# Reading a nanobody interface on a bacterial histidine phosphatase family protein

Our target is a bacterial histidine phosphatase family protein, possibly a single domain of it: MADDQPPSAPVVIYLTRHAEKNSGPDPALSERGLLRARNIATMLRRAGIAHIYATPFRRAHQTAEALALRMSLTVESYDPGAQAAFARHLLALGGNALVVGHTDTLPELISLLGGTPGMPFLETDFDRVYQLVVAADGLVTTTLLASLP

And here is our starting binder, a nanobody of 125 residues: QVQLVESGGGLVQAGGSLRLSCAASGRTGSIFEMGWFRQAPGKEREFVAAINWFDGGTYYADSVKGRFTISRDNAKNTVYLQMNSLKPEDTAVYYCAAEVYVGPTYESVEAYDYWGQGTQVTVSS

Co-folded model of the target and the binder:
Amino acid sequence: MADDQPPSAPVVIYLTRHAEKNSGPDPALSERGLLRARNIATMLRRAGIAHIYATPFRRAHQTAEALALRMSLTVESYDPGAQAAFARHLLALGGNALVVGHTDTLPELISLLGGTPGMPFLETDFDRVYQLVVAADGLVTTTLLASLP
Amino acid sequence: QVQLVESGGGLVQAGGSLRLSCAASGRTGSIFEMGWFRQAPGKEREFVAAINWFDGGTYYADSVKGRFTISRDNAKNTVYLQMNSLKPEDTAVYYCAAEVYVGPTYESVEAYDYWGQGTQVTVSS
Repeated sequence: MADDQPPSAPVVIYLTRHAEKNSGPDPALSERGLLRARNIATMLRRAGIAHIYATPFRRAHQTAEALALRMSLTVESYDPGAQAAFARHLLALGGNALVVGHTDTLPELISLLGGTPGMPFLETDFDRVYQLVVAADGLVTTTLLASLP
Repeated sequence: QVQLVESGGGLVQAGGSLRLSCAASGRTGSIFEMGWFRQAPGKEREFVAAINWFDGGTYYADSVKGRFTISRDNAKNTVYLQMNSLKPEDTAVYYCAAEVYVGPTYESVEAYDYWGQGTQVTVSS
């Protein structure tokens, strides 16, 4: 009758868009973007992050690098074209994660995780940090936080 | 930790071909890009080619475009450099490198965190 619940503790997944970037193909973060990435690292330093993922673009990886270095982790690539599989992977991990994506991919990923993406992104929206708390019973609470510039 | 081992260097006549291999081991899931650099005696180490570890996108120095091809074999965690139409100016020690902590560019030596030991390529006229 009752489904077997996983024995794991709640999982907290943080999701953000890559920070401000330069122009060009596969651009790196701008100076402003690098500052935001450092501020994300400060913001999340006590969030228990055990896994860090980014799409395979320079700007996405760089957004998570300051936190990765602080936590002695590396940033791992994920395929934004296979988000259903990635969402299942995230929910099965058993530890907290930071995920860096894009304006056009994050709303779907948030929804796949059971969260609420809210208002569409404007191109100038670089400060959204979604906190998804995934309870053992599958209830997901979405809180939208903001990173400092 | 990532370890890189190059192979395939040697002596070849101008106009000939050579294929270098770079086998990666250790925590290879953390690799963002792999690159090939080269260093001729008395010169600075210079960029040759790079490949994104995940999606296979490739980049080349102008001096090797059309002659060299970088590729990867995900099953073997190995990157290759196919060098065709070799010139004496291509003579150098060739180094494989891995970018794990992502910096601003794929072209600079400073962007790469792990390096192989190098393999000598000598192109005789």

The site spans the target's helical residues R58, H61, Q62, E65 and L69, and its loop residues P25, D26, A28, P56, F57, T74 and S77 to D79. Numbering runs sequentially along each chain, with no antibody scheme. Every structure and binding outcome we discuss is predicted, not measured. Each round changes the binder, starting from the running best and judged against it.

## 1. Position 103

We begin in CDR3, with G to A at position 103. The glycine's backbone hydrogen-bonds to the target's R58.

The predicted verdict on binding: worsened, so we keep the starting design. The variant cannot be placed on the target with confidence. Perhaps the loop needs a backbone shape that glycine allows, or lacks room for a methyl group.

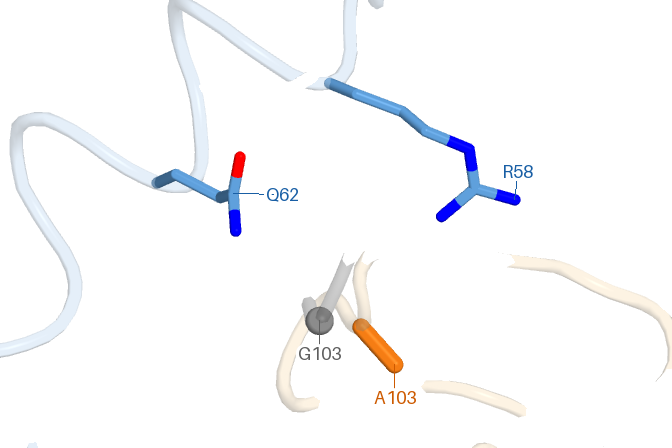
G to A at position 103 near the target's R58 and Q62, with the old side chain gray, the new one orange and target residues blue. Dashes in these pictures mark polar contacts in a single prediction; the text goes by what most predictions agree on, which may be fewer bonds.

## 2. Position 101

Next is Y to L at position 101 in CDR3, where tyrosine rests against the target's L69 and T74.

This variant is predicted to bind far more tightly, and it becomes the running best. Leucine keeps L69 and gives up T74. Elsewhere, the binder's D55 settles against the target's P56, and the binder's V102 gains a backbone hydrogen bond to the target's Q62. A smaller, aliphatic side chain may let the binder seat better.

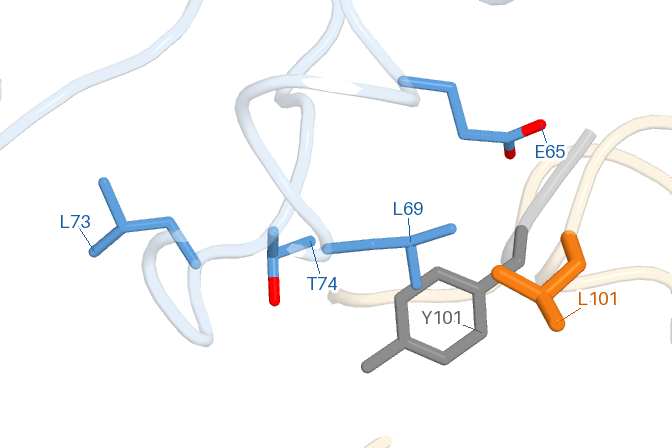
Y to L at position 101, with the target's E65, L69, L73 and T74.

## 3. Position 106

Let's talk about Y to I at position 106, a CDR3 residue that only grazes the target's R58.

It is predicted to hurt binding badly, so we drop it. Isoleucine grazes R58 too, and the binder's E33 moves away from the target's like-charged D26. Neither explains the loss. Possibly the ring supports the loop's shape.

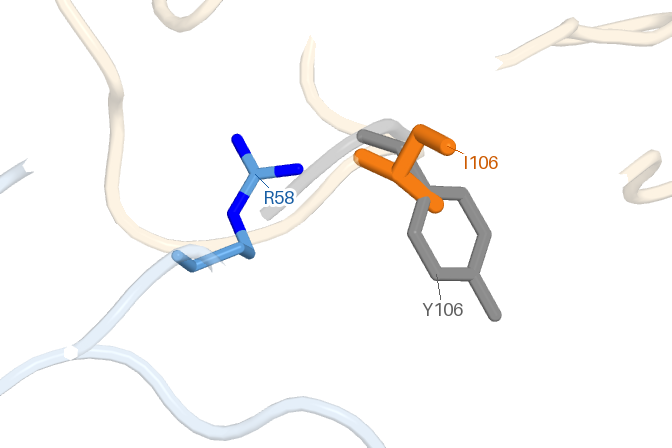
Y to I at position 106, beside the target's R58.

## 4. Positions 105 and 111

Now we make two CDR3 substitutions together: T to S at position 105 and A to S at position 111. The threonine brushes the target's R58, while the alanine has no consistent contact.

The pair is expected to make a tighter binder, and we carry both forward. Each serine brushes R58, and the binder's G103 gains a backbone hydrogen bond to the target's Q62. The loop may settle more favorably, but we cannot credit either substitution alone.

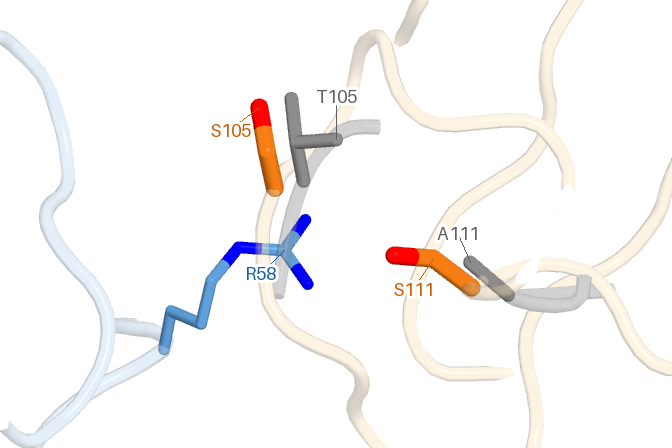
T to S at position 105 and A to S at position 111, with the target's R58.

## 5. Position 27

In CDR1, we try R to Y at position 27. This arginine began with a hydrogen bond to the target's T74 and a salt bridge to E76, but now only skims T74.

Predicted binding drops sharply, and arginine stays. Tyrosine actually lies more closely against T74, so the contacts don't account for this. Losing a positive charge near the target's E76 might matter.

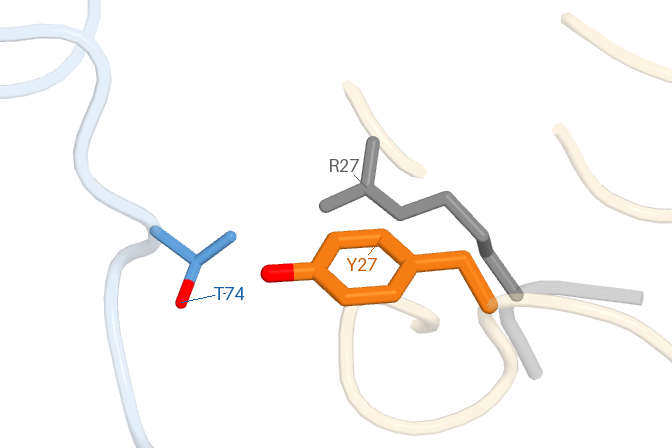
R to Y at position 27, next to the target's T74.

## 6. Position 55

In CDR2 comes D to S at position 55, where aspartate sits against the target's P56.

The computed verdict: binding improves, and serine joins the running best. It keeps the P56 contact, although the binder's N52 loses a hydrogen bond to that proline's backbone. A neutral residue plausibly suits a nonpolar ring better than a carboxylate does, especially with the target's D79 in the same patch.

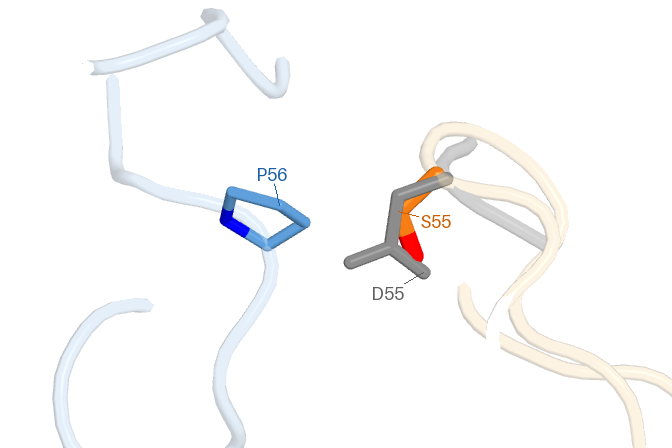
D to S at position 55, with the target's P56.

## 7. Position 32

Consider F to H at position 32 in CDR1. Phenylalanine nestles among the target's P56, F57, R58 and H61.

This variant is predicted to bind less tightly, so we set it aside. Histidine retains only H61, though the binder's N52 regains its bond to the target's P56 backbone. The smaller, more polar ring probably fills this pocket less well.

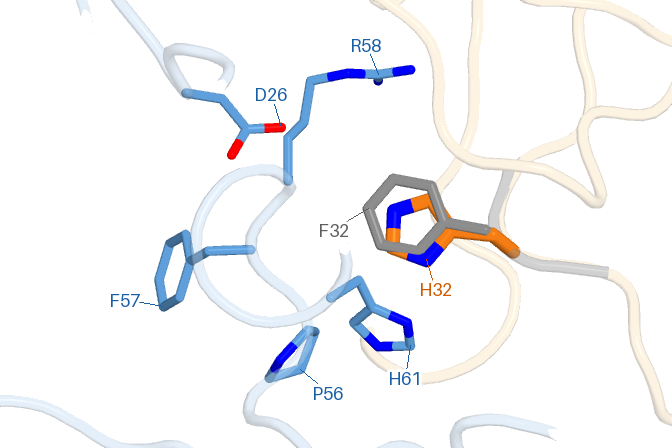
F to H at position 32, among the target's P56, F57, R58 and H61.

## 8. Position 102

Let's turn to V to M at position 102 in CDR3. Valine lies against the target's R58, H61 and Q62, and its backbone hydrogen-bonds to Q62 and E65.

Predicted binding hardly changes, and we keep valine. Methionine holds the same packing and extends it to E65, which the binder's L101 now also meets, but the hydrogen bond to Q62 disappears. Those gains and losses may cancel.

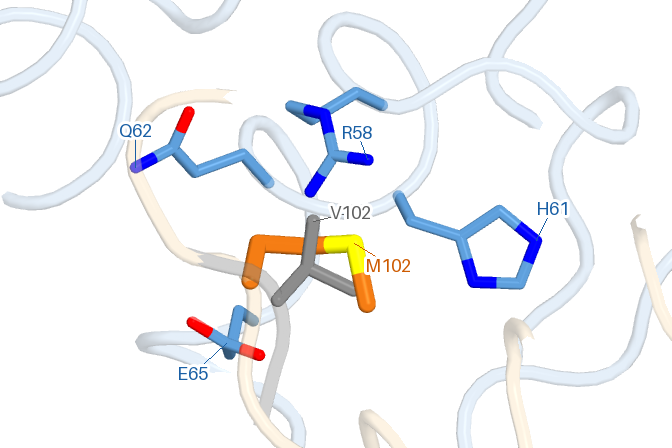
V to M at position 102, with the target's R58, H61, Q62 and E65.

## 9. Position 101

Now take L to I at position 101, where leucine leans on the target's L69.

This is expected to make the binder neither tighter nor looser, so leucine remains. Isoleucine leaves L69 and just brushes the target's E65. That suggests the earlier gain owed more to replacing tyrosine than to any precise fit with L69.

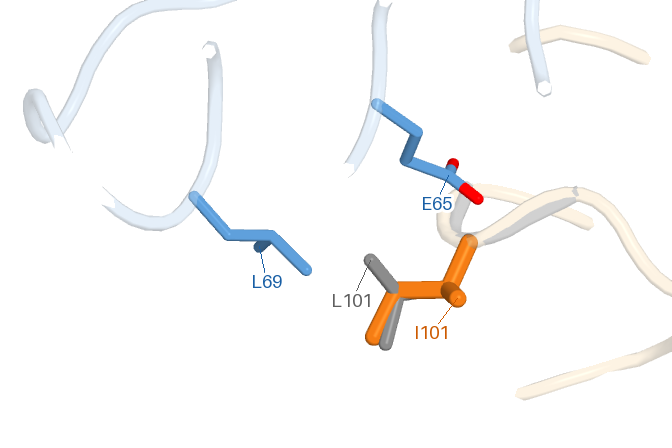
L to I at position 101, near the target's E65 and L69.

## 10. Position 32

We try F to L at position 32, replacing the ring that contacts the target's P56, F57, R58 and H61.

Binding falls steeply in the prediction, and we discard the variant. No reliable binding arrangement emerges. Since leucine is also hydrophobic, I infer that the ring's size and flat shape matter here.

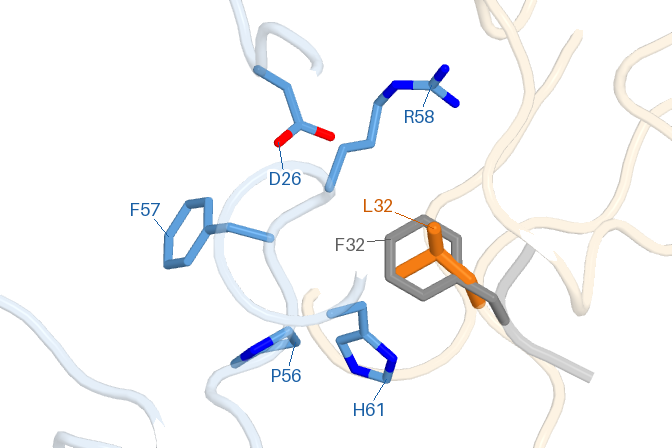
F to L at position 32, with the target's P56, F57, R58 and H61.

## 11. Position 59

Next, Y to D at position 59 in CDR2. Tyrosine makes glancing contact with the target's D26.

The predicted verdict: binding worsens, so tyrosine stays. Aspartate makes no lasting contact with the target. A negative charge near D26 could be repelled, or the lost ring may have supported the binder itself.

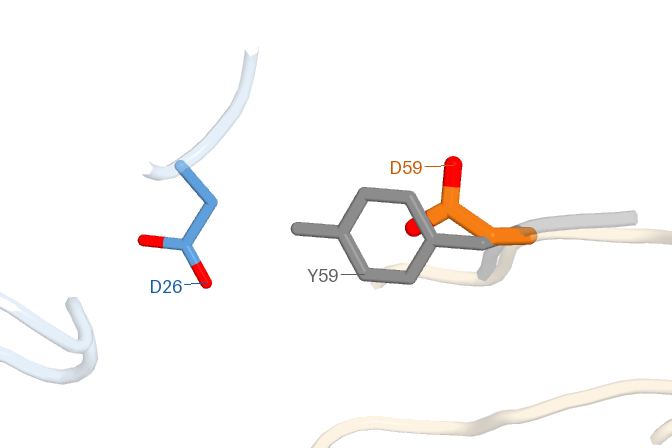
Y to D at position 59, near the target's D26.

## 12. Position 32

Here is F to Q at position 32, again in the pocket formed by the target's P56, F57, R58 and H61.

This variant is predicted to bind far less tightly, and we leave it behind. Glutamine hydrogen-bonds to the target's H61 and V75 backbone, but loses the ring's packing. Those bonds apparently cannot replace a broad nonpolar surface.

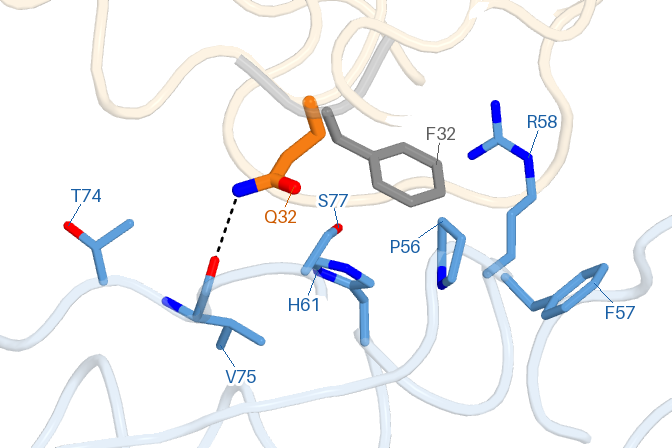
F to Q at position 32, with target residues including P56, F57, R58, H61 and V75.

## 13. Position 106

Let's look at Y to F at position 106. Tyrosine now lightly touches the target's P25 and R58.

Binding is predicted to stay about level, so the running best stands. Phenylalanine rests against P25. Set beside the isoleucine result, this suggests the aromatic ring matters while its hydroxyl is dispensable.

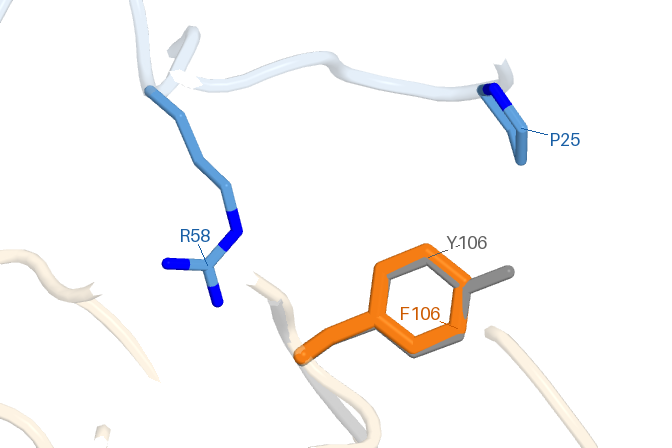
Y to F at position 106, with the target's P25 and R58.

## 14. Position 105

Now S to W at position 105, where serine skims the target's R58.

This is expected to make a looser binder, and we keep serine. Tryptophan reaches the target's P25, but its bulk may disturb the loop. An added contact need not be a gain.

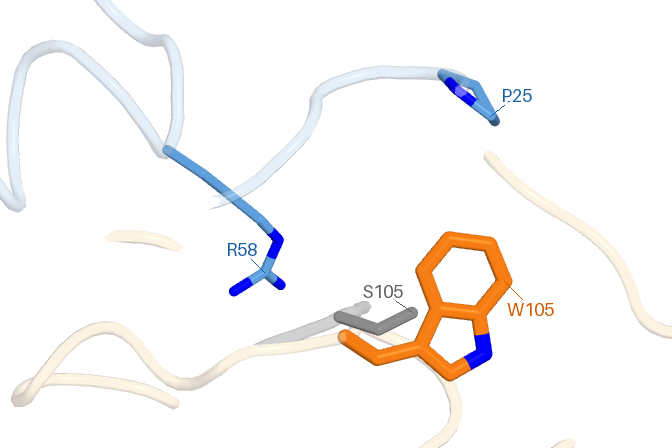
S to W at position 105, near the target's P25 and R58.

## 15. Positions 32 and 105

We pair F to V at position 32 with S to I at position 105. Phenylalanine occupies the target's P56, F57, R58 and H61 pocket, while serine grazes R58.

Modelled binding drops heavily, and neither substitution is kept. The complex has no dependable predicted arrangement. Losing the ring fits our other results at position 32, but isoleucine could contribute too.

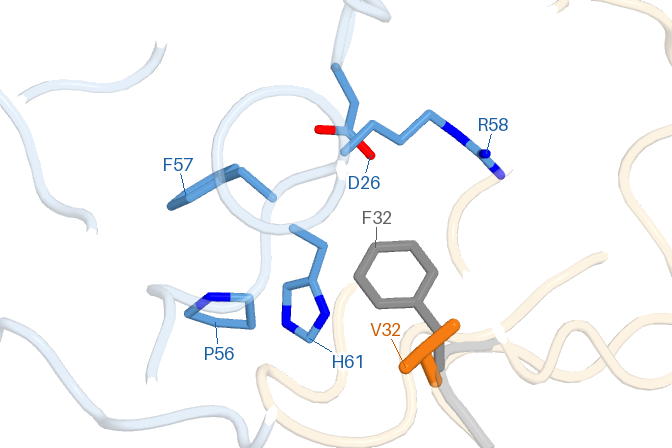
F to V at position 32, laid onto the earlier design's pose, with the target's P56, F57, R58 and H61.

## 16. Positions 99 and 102

Within CDR3, we combine E to Q at position 99 with V to Y at position 102. Glutamate forms a salt bridge with the target's R58. Valine contacts R58, H61 and Q62, with backbone hydrogen bonds to Q62 and E65.

The predicted verdict: binding is much worse, so the running best is unchanged. The variant's placement is too uncertain to read contacts from. Glutamine removes a charge pair and tyrosine may crowd the helix, but we cannot separate their effects.

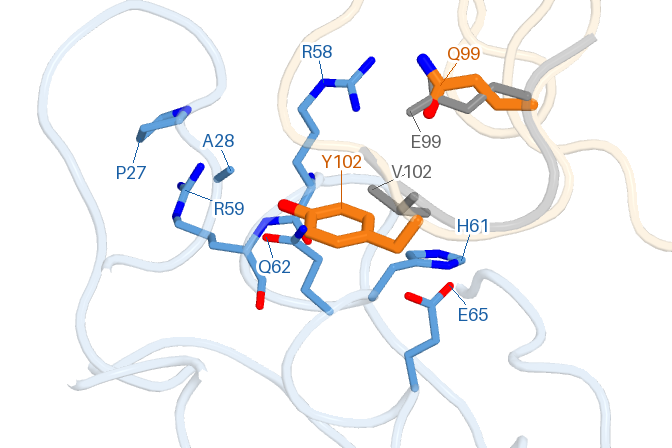
E to Q at position 99 and V to Y at position 102, laid onto the earlier design's pose, with target residues including R58, H61, Q62 and E65.

## What this target wants

The best design overall comes from round 6, carrying S55, L101, S105 and S111: QVQLVESGGGLVQAGGSLRLSCAASGRTGSIFEMGWFRQAPGKEREFVAAINWFSGGTYYADSVKGRFTISRDNAKNTVYLQMNSLKPEDTAVYYCAAEVLVGPSYESVESYDYWGQGTQVTVSS

It is predicted to bind far better than the start, with a confidently modelled interface.

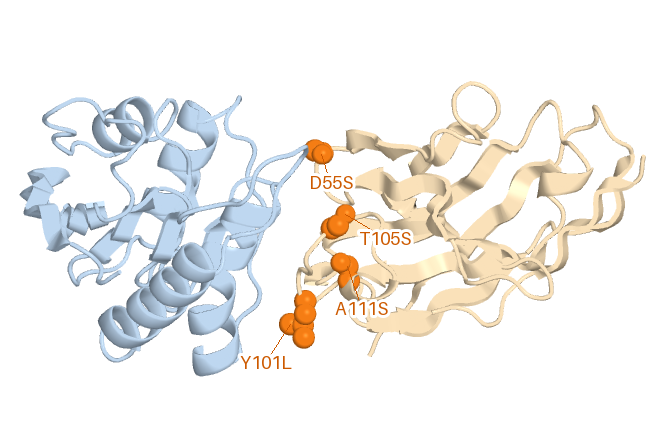
The final complex, with the target pale blue, the binder pale orange and side chains that differ from the start as orange spheres.

So what do the predictions favor? They favor phenylalanine at binder position 32, filling the pocket of the target's P56, F57, R58 and H61. Along the target's helix, they favor leucine or isoleucine at binder position 101, valine or methionine at 102, and glycine at 103, whose backbone bonds to R58.

The binder's E33 and E99 form salt bridges with that same arginine, and its F54 covers the target's P56 and S77 to D79, though none of these was changed alone. Around the binder's edges, the predictions favor neutral serine at 55, an aromatic ring at 106, serines at 105 and 111 as a pair, and keeping R27 and Y59.

They argue against smaller or more polar residues at 32, tyrosine at 101, tryptophan at 105, and aspartate at 55 or 59. Even a residue that scarcely meets the target can be costly to replace.